Client: The target is the molybdopterin synthase sulfur carrier subunit from Chitinophaga: MPLTILCFGPVATITQQPRFEWPHAQDTASLQAALETRYPALQHTTYRMAVNKCLHNGVQSLEDGAEIALLPPFSGG

The starting nanobody, numbered sequentially, is: EVQLVESGGGLVQAGGSLRLFCAASGFTLSDARMAWLRQAPGKRREWVALILDEDNTFYADSVKDRFTISRDNAKNTVSLQMNSLKPEDTAIYFCARLPGFRVDLWGQGTQVTVSS

Computed backbone of the complex, before any changes:
Amino acid sequence: MPLTILCFGPVATITQQPRFEWPHAQDTASLQAALETRYPALQHTTYRMAVNKCLHNGVQSLEDGAEIALLPPFSGG
Amino acid sequence: EVQLVESGGGLVQAGGSLRLFCAASGFTLSDARMAWLRQAPGKRREWVALILDEDNTFYADSVKDRFTISRDNAKNTVSLQMNSLKPEDTAIYFCARLPGFRVDLWGQGTQVTVSS
Repeated sequence: MPLTILCFGPVATITQQPRFEWPHAQDTASLQAALETRYPALQHTTYRMAVNKCLHNGVQSLEDGAEIALLPPFSGG
Repeated sequence: EVQLVESGGGLVQAGGSLRLFCAASGFTLSDARMAWLRQAPGKRREWVALILDEDNTFYADSVKDRFTISRDNAKNTVSLQMNSLKPEDTAIYFCARLPGFRVDLWGQGTQVTVSS
């Protein structure tokens, strides 16, 4: 199953889509690299990935049909 | 005058549950992006949960599957249901509004203490 990519804030402006499918990626690092190749402006935009509604530290493996949200940074200080 | 006021904190044994509430005054929560953060003694304030809308909620890894953020538009409140509490969850919990993914309004906080 393809991944679902959700884009928020400046990320949505860059991709011109709030939601789209992506064929496959092994993990979050591979997905990031592929997305930044397709949308070069993401390389200069700070964002985080949430996998199935959860922000993880480090690289996470991706299962089929995972939902990936690209969120602007949020800092509580 | 806009305000956020947290309530529902207290002392609870490990494994227990609490529900925190955040009441807004001076503005309507219905479309606002809201978050819960927490700060343990001697530590930095850390993000806990975010609600953009009913279908777009996000959680820190440390609380995933134990905490649930929700909004009650009729009561103009955001809540945080905290289950399976651990001593590590001991902190002051803050409600925050973030209209552009930047906090522009903080509550005063409510203390949660989890004893073993």

Consultant: All structures and binding outcomes here are computational estimates, and none has been measured.

Client: Should the binder's Asp31Gly/Leu52Ile/Thr57Lys variant bind worse than the starting design?

Consultant: No, predicted binding is about the same, so the start remains the current lead. Position 31 has no lasting target contact either way, Ile52 rests against target Phe8 as leucine does, and position 57 still only grazes target Lys53.

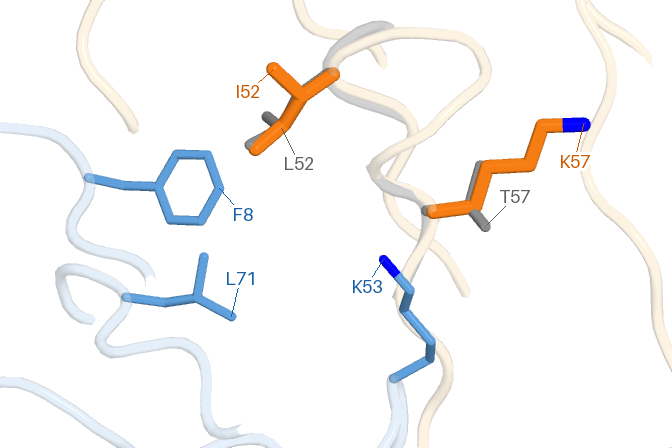
Leu52Ile/Thr57Lys, with old side chains gray, new ones orange, and target Phe8, Lys53 and Leu71 blue. Each close-up shows one of several predicted models, with close polar atoms joined by dashes; a bond that most other predictions lack is treated as absent in the text.

Client: I'm worried Phe58Trp/Tyr59Ile/Leu98Phe might wreck binding. Should I be?

Consultant: Yes, binding is predicted to worsen greatly. In the current lead, Phe58 nestles among target Phe8, Ala50, Lys53, Ala69 and Leu71, Tyr59 forms backbone hydrogen bonds with target Lys53 and Leu55, and Leu98 meets target Phe74. The variant cannot be placed reliably, perhaps because the larger rings crowd these sites.

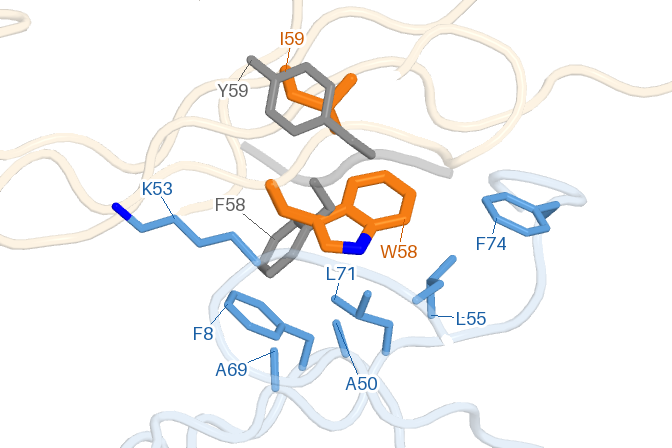
Phe58Trp/Tyr59Ile with target Phe8, Ala50, Lys53, Leu55, Ala69 and Leu71.

Client: Does Thr57Ser/Tyr59Arg/Phe101Ile make it a weaker binder?

Consultant: Yes, weaker in the predictions. Ile101 keeps target Pro72 and gains a backbone bond to target Ser75, but gives up the ring's contact with target Phe8, a plausible cost. Ser57 and Arg59 preserve their positions' contacts, while binder Lys64 loses target Cys54.

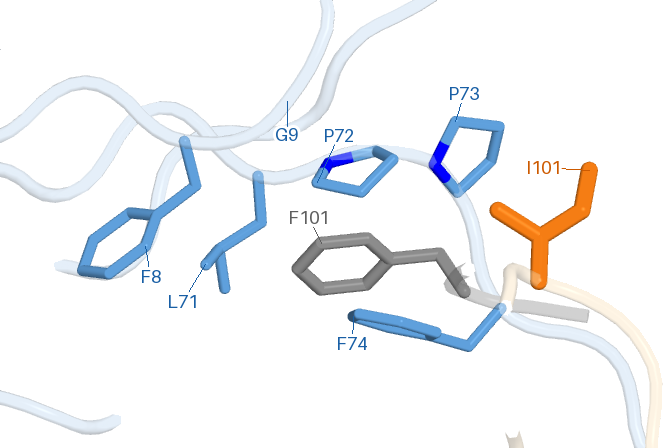
Phe101Ile with target Phe8, Leu71, Pro72 and Phe74.

Client: Say whether Leu52Ile/Asn56Leu/Tyr59Arg hurts or helps.

Consultant: It hurts predicted binding. Positions 52 and 56 still touch target Phe8, and Arg59 keeps the backbone pairing. Nearby, binder Asp55 loses its backbone hydrogen bond to target Lys53, which may contribute.

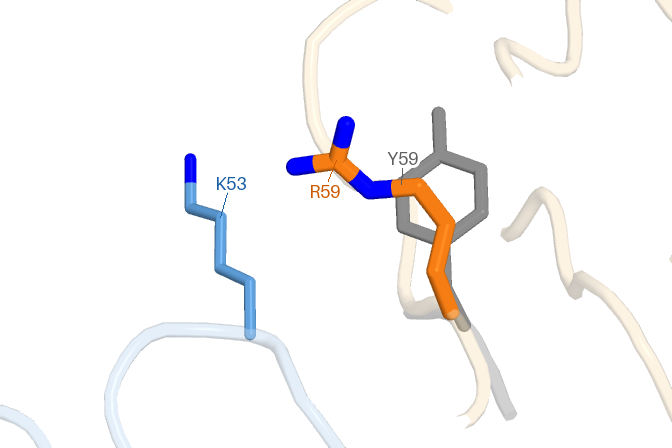
Tyr59Arg beside target Lys53.

Client: Is Ala32Leu/Phe101Trp/Arg102Glu bad news for binding?

Consultant: No, the prediction is good news, and this becomes the current lead. In CDR3, Trp101 keeps target Phe8 and Pro72 and also reaches Leu71, so its larger ring plausibly covers this hydrophobic patch better. Positions 32 and 102 lack stable target contacts before and after, though either replacement could help indirectly.

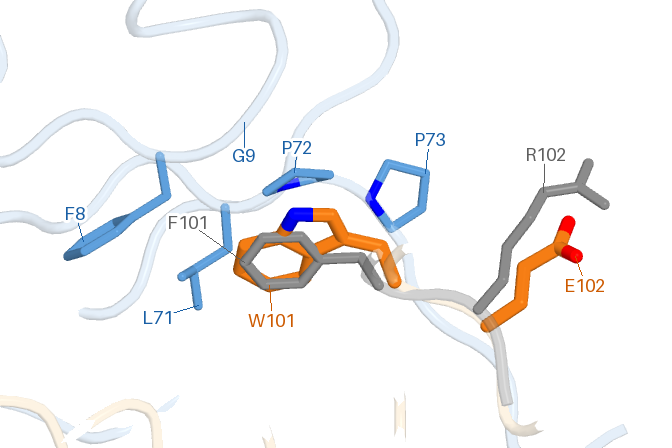
Phe101Trp/Arg102Glu with target Phe8, Leu71 and Pro72.

Client: We're deciding what to keep. Should Leu52Ala/Thr57Ile/Phe58Val bind worse than the current lead?

Consultant: Yes, it is expected to bind far worse. No dependable binding arrangement emerges. Binder Leu52 and Phe58, both in CDR2, lie against target Phe8 in the current lead, and shrinking both probably strips away much of the nonpolar contact there.

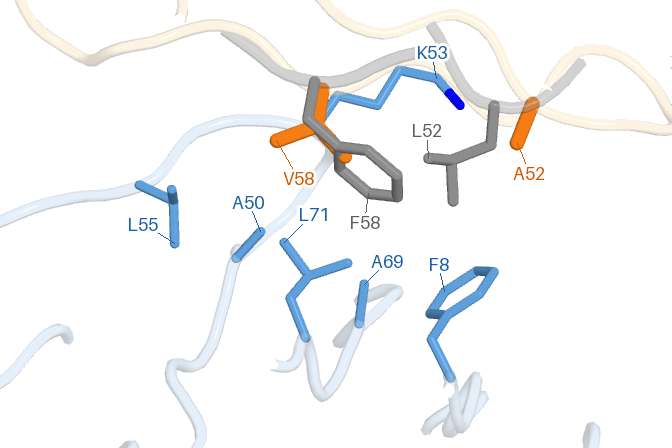
Leu52Ala/Phe58Val with target Phe8, Ala50, Lys53, Ala69 and Leu71.

Client: Should I worry about Asp55Trp/Trp101Val/Val103Ser?

Consultant: Yes, predicted binding falls sharply. Val101 touches only target Pro73, where tryptophan spans Phe8, Leu71 and Pro72, so valine seems too short for the patch. Trp55 retains the backbone bond to target Lys53, and Ser103 merely brushes the target's tail, Ser75 to Gly77.

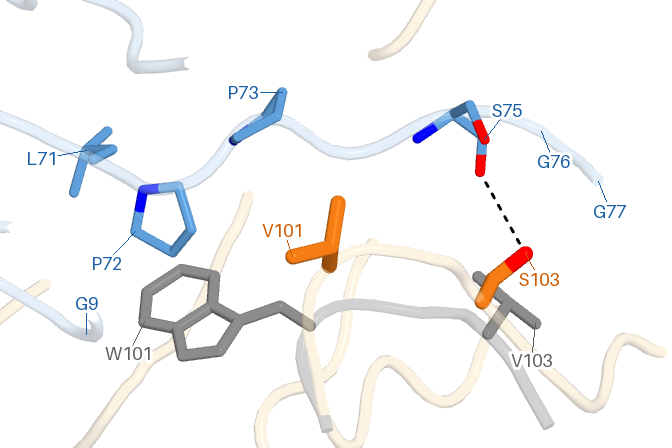
Trp101Val/Val103Ser with target Leu71, Pro72, Pro73 and Ser75 to Gly77.

Client: Does Leu52Tyr/Phe58Trp/Trp101Val weaken the binder?

Consultant: Yes, it is modelled as much weaker. Without a trustworthy complex, the new contacts are unknown. Two enlarged side chains may compete for room around target Phe8, while valine removes the broad ring at 101.

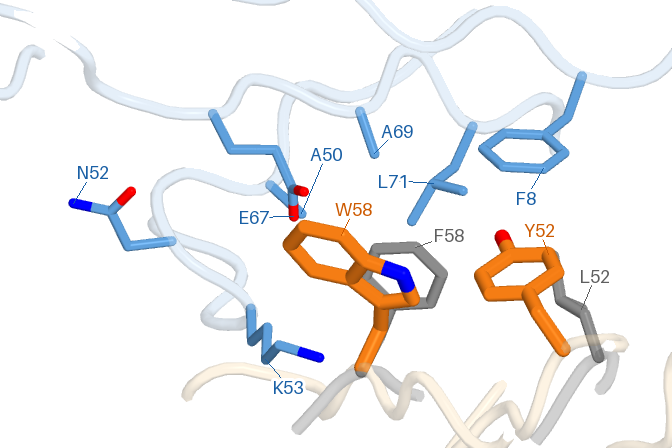
Leu52Tyr/Phe58Trp with target Phe8, Ala50, Lys53, Ala69 and Leu71.

Client: Does Asp55Tyr/Asn56Leu/Leu98Ile hurt or help?

Consultant: It is predicted to hurt. Position 55 keeps its backbone bond to target Lys53, 56 still meets target Phe8, and 98 still meets target Phe74. The contacts don't explain this decline.

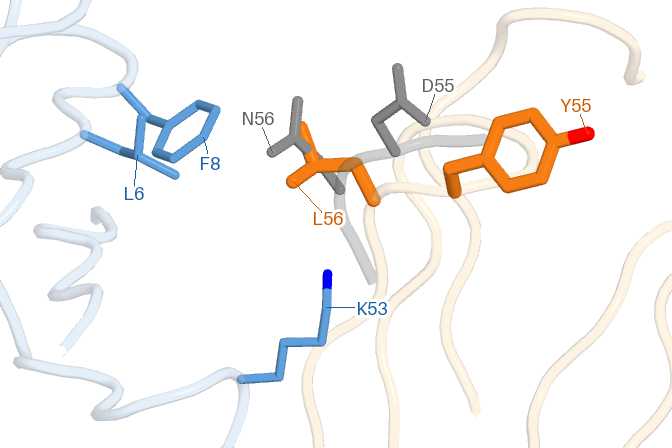
Asp55Tyr/Asn56Leu with target Leu6, Phe8 and Lys53.

Client: Would Leu52Val/Val103Ala be bad news?

Consultant: No, computed binding improves, and both replacements join the current lead. Where Val103 only skims target Ser75, Ala103 forms a backbone hydrogen bond with it and lies against target Gly76, which binder Trp106 no longer contacts. The smaller side chain may let the backbones approach. Val52 still reaches target Phe8.

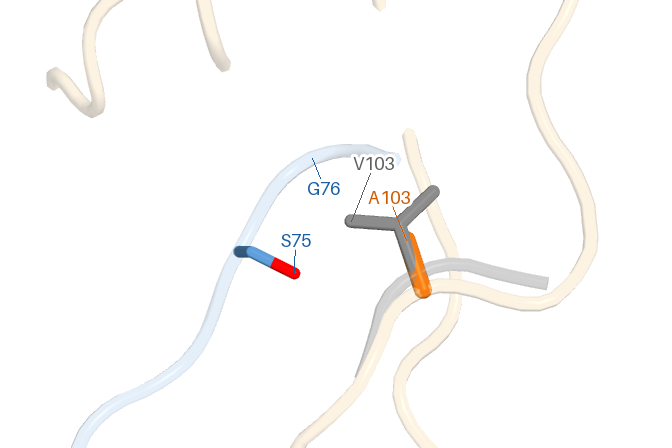
Val103Ala with target Ser75 and Gly76.

Client: Should Leu50Phe/Asp55Glu/Phe58Gly bind worse than the current lead?

Consultant: Yes, far worse by prediction, and its position on the target is uncertain. Glycine removes the whole ring at 58, probably leaving a cavity. The added ring at binder position 50 may also crowd target Phe74, which the leucine touches.

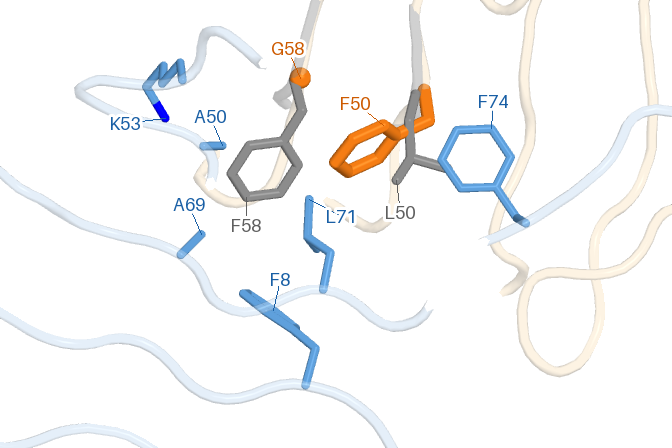
Leu50Phe/Phe58Gly laid onto the earlier design's pose, with target Phe8, Ala50, Leu71 and Phe74.

Client: I'm worried about Tyr59Phe/Leu98Ala/Ala103Thr. Should I be?

Consultant: Yes, binding is expected to worsen. Thr103 touches target Phe74 but loses the Ser75 bond and Gly76 contact, suggesting that a branched side chain fits poorly beside the target's tail. Phe59 keeps the backbone pairing. Ala98 still meets target Phe74, now joined by binder Ala35.

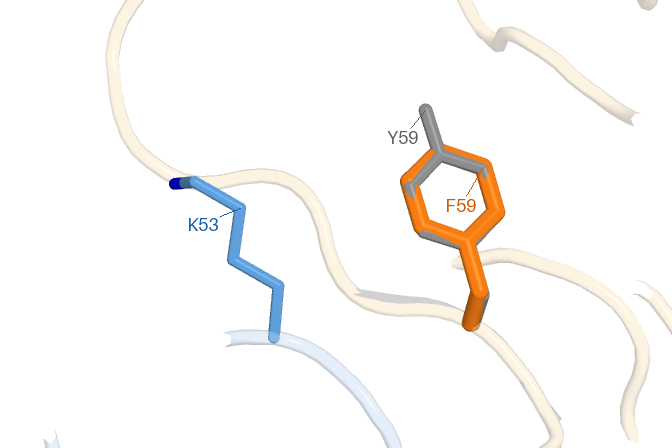
Tyr59Phe beside target Lys53.

Client: Does Phe58Gly/Tyr59Lys/Glu102Tyr make a weaker binder?

Consultant: Yes, predicted binding is far weaker. The complex is too uncertain to read. Since Glu102 only grazes target Ser75 and Tyr59 bonds through its backbone, losing the Phe58 ring is the likeliest cause, though this step doesn't isolate it.

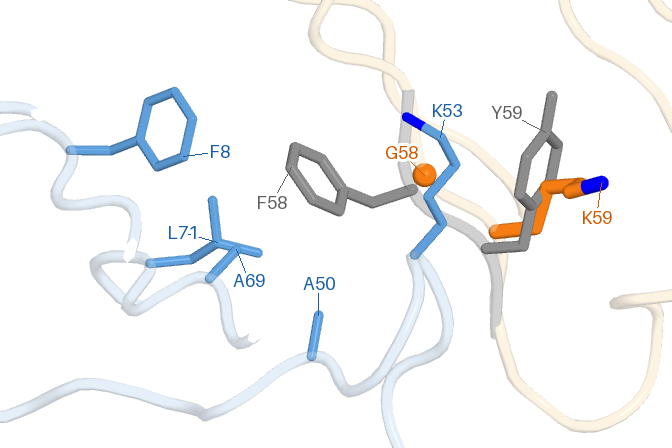
Phe58Gly/Tyr59Lys overlaid on the earlier design's pose, with target Phe8, Ala50, Lys53, Ala69 and Leu71.

Client: Tell me whether Leu50Tyr/Glu102Leu hurts or helps.

Consultant: It hurts predicted binding badly. Leu102 makes fuller contact with target Ser75 and binder Trp101 gains target Gly9, but binder Leu37 loses target Gly76. Tyr50 still meets target Phe74, where its bulk and polar hydroxyl might disturb how the tail sits.

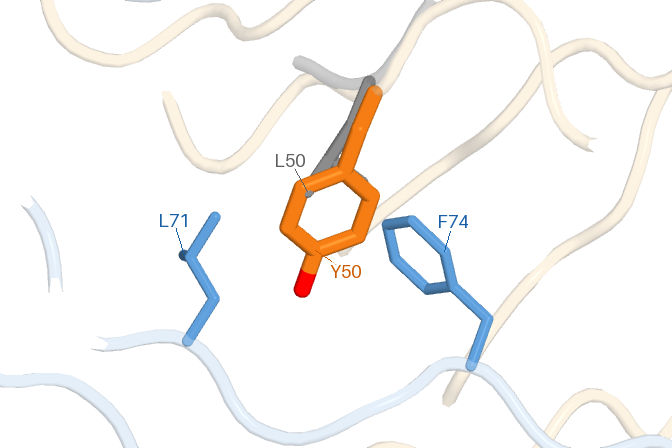
Leu50Tyr with target Leu71 and Phe74.

Client: May I ask whether Phe58Gln/Trp101Tyr is bad news?

Consultant: Yes, very bad news for modelled binding, with no reliable placement on the target. Both original rings contact target Phe8 and Leu71. Polar glutamine and the smaller tyrosine probably cover that oily surface less well.

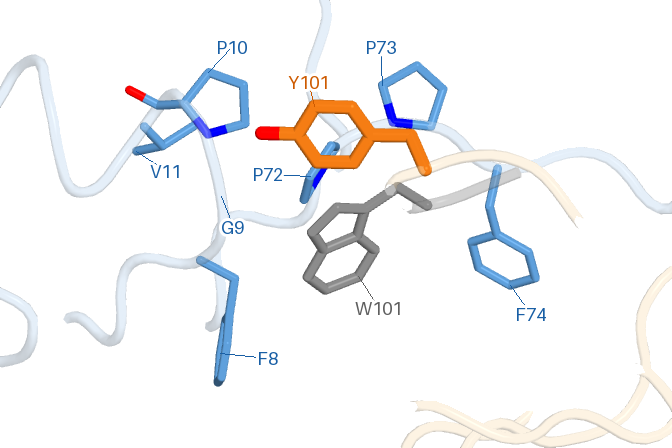
Trp101Tyr laid onto the earlier design's pose, with target Phe8, Pro72, Pro73 and Phe74.

Client: Should Leu29Ile/Met34Ile/Thr57Ser bind worse than the current lead?

Consultant: No, it is predicted to bind better, and all three are carried forward. CDR1 positions 29 and 34 have no persistent target contact either way, and 57 still just brushes target Lys53. Yet binder Trp101 and Ala103 each gain a backbone hydrogen bond to target Ser75, so the benefit may come indirectly, through how CDR3 sits.

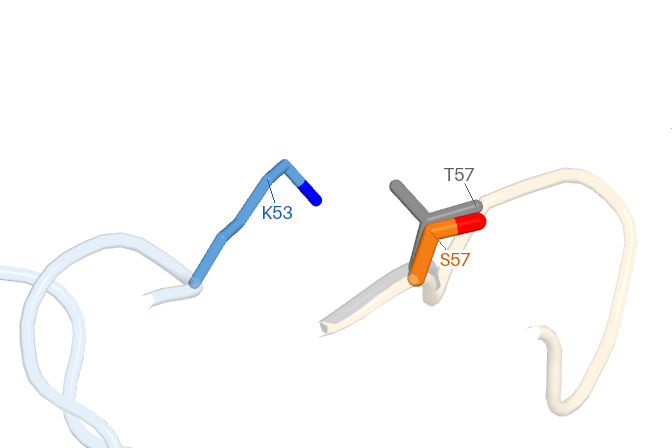
Thr57Ser beside target Lys53.

Client: Should I fear that Leu50Met/Tyr59His/Trp101Phe wrecks binding?

Consultant: Yes, a large drop is predicted. Phe101 keeps only target Pro72, losing Phe8, Leu71, Phe74 and the Ser75 bond, which may explain much of it. Binder Ala103 also loses a bond to target Ser75. Met50 still meets target Phe74, and His59 keeps the backbone pairing while adding target Cys54.

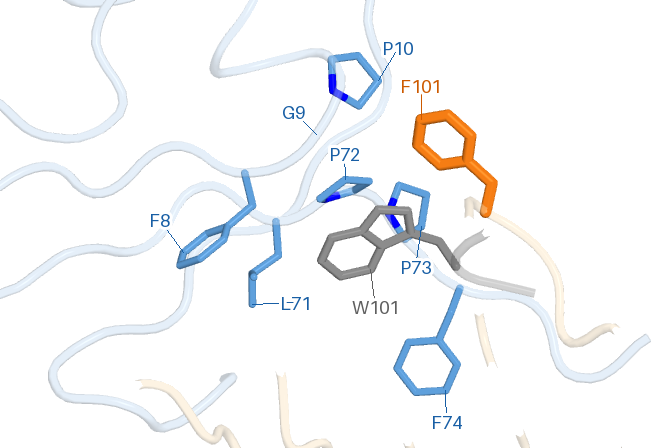
Trp101Phe with target Phe8, Leu71, Pro72 and Phe74.

Client: Does Asn56Tyr/Trp101Asn weaken binding?

Consultant: Yes, greatly, according to the predictions. Asn101 retains the backbone bond to target Ser75 but none of tryptophan's nonpolar contacts, and binder Asp55 and Ala103 lose hydrogen bonds. Tyr56 keeps target Phe8 and adds Leu6 and a bond to target Arg19, while binder Arg33 engages target Pro72. Those gains apparently cannot compensate.

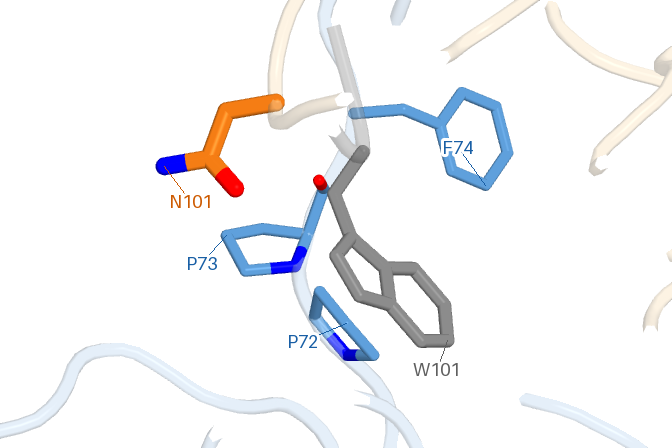
Trp101Asn, with the old binder laid onto the new pose, beside target Pro72, Pro73 and Phe74.

Client: Which design is best overall?

Consultant: The one combining Leu29Ile/Ala32Leu/Met34Ile/Leu52Val/Thr57Ser/Phe101Trp/Arg102Glu/Val103Ala. It is predicted to bind far better than the start, with a confidently modelled interface. Its sequence is: EVQLVESGGGLVQAGGSLRLFCAASGFTISDLRIAWLRQAPGKRREWVALIVDEDNSFYADSVKDRFTISRDNAKNTVSLQMNSLKPEDTAIYFCARLPGWEADLWGQGTQVTVSS

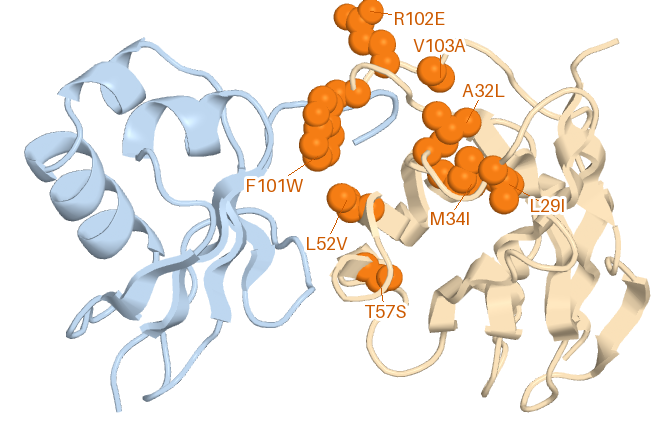
The whole final complex, with the target pale blue, the binder pale orange, and side chains that differ from the start as orange spheres.

Client: What does this target want from a binder?

Consultant: The predictions favor two aromatic anchors around target Phe8 and Leu71: phenylalanine at binder position 58 and tryptophan at 101. Every variant replacing either of these fares far worse, although replacements always come in groups, so individual roles are inferred.

They also favor backbone pairing, with binder Tyr59 and Asp61 along target Lys53 to Leu55, and binder Trp101 and a small Ala103 at target Ser75. Binder Leu50, Leu98 and framework Trp47 give target Phe74 a nonpolar seat, while an aliphatic residue such as valine at binder position 52 suits target Phe8.

They argue against shrinking the anchors, enlarging 58, putting rings at 50 or branching at 103. Variants that replace binder Asp55, Asn56 or Tyr59 all lose ground too, even when those contacts survive, so the predictions favor leaving them as they are.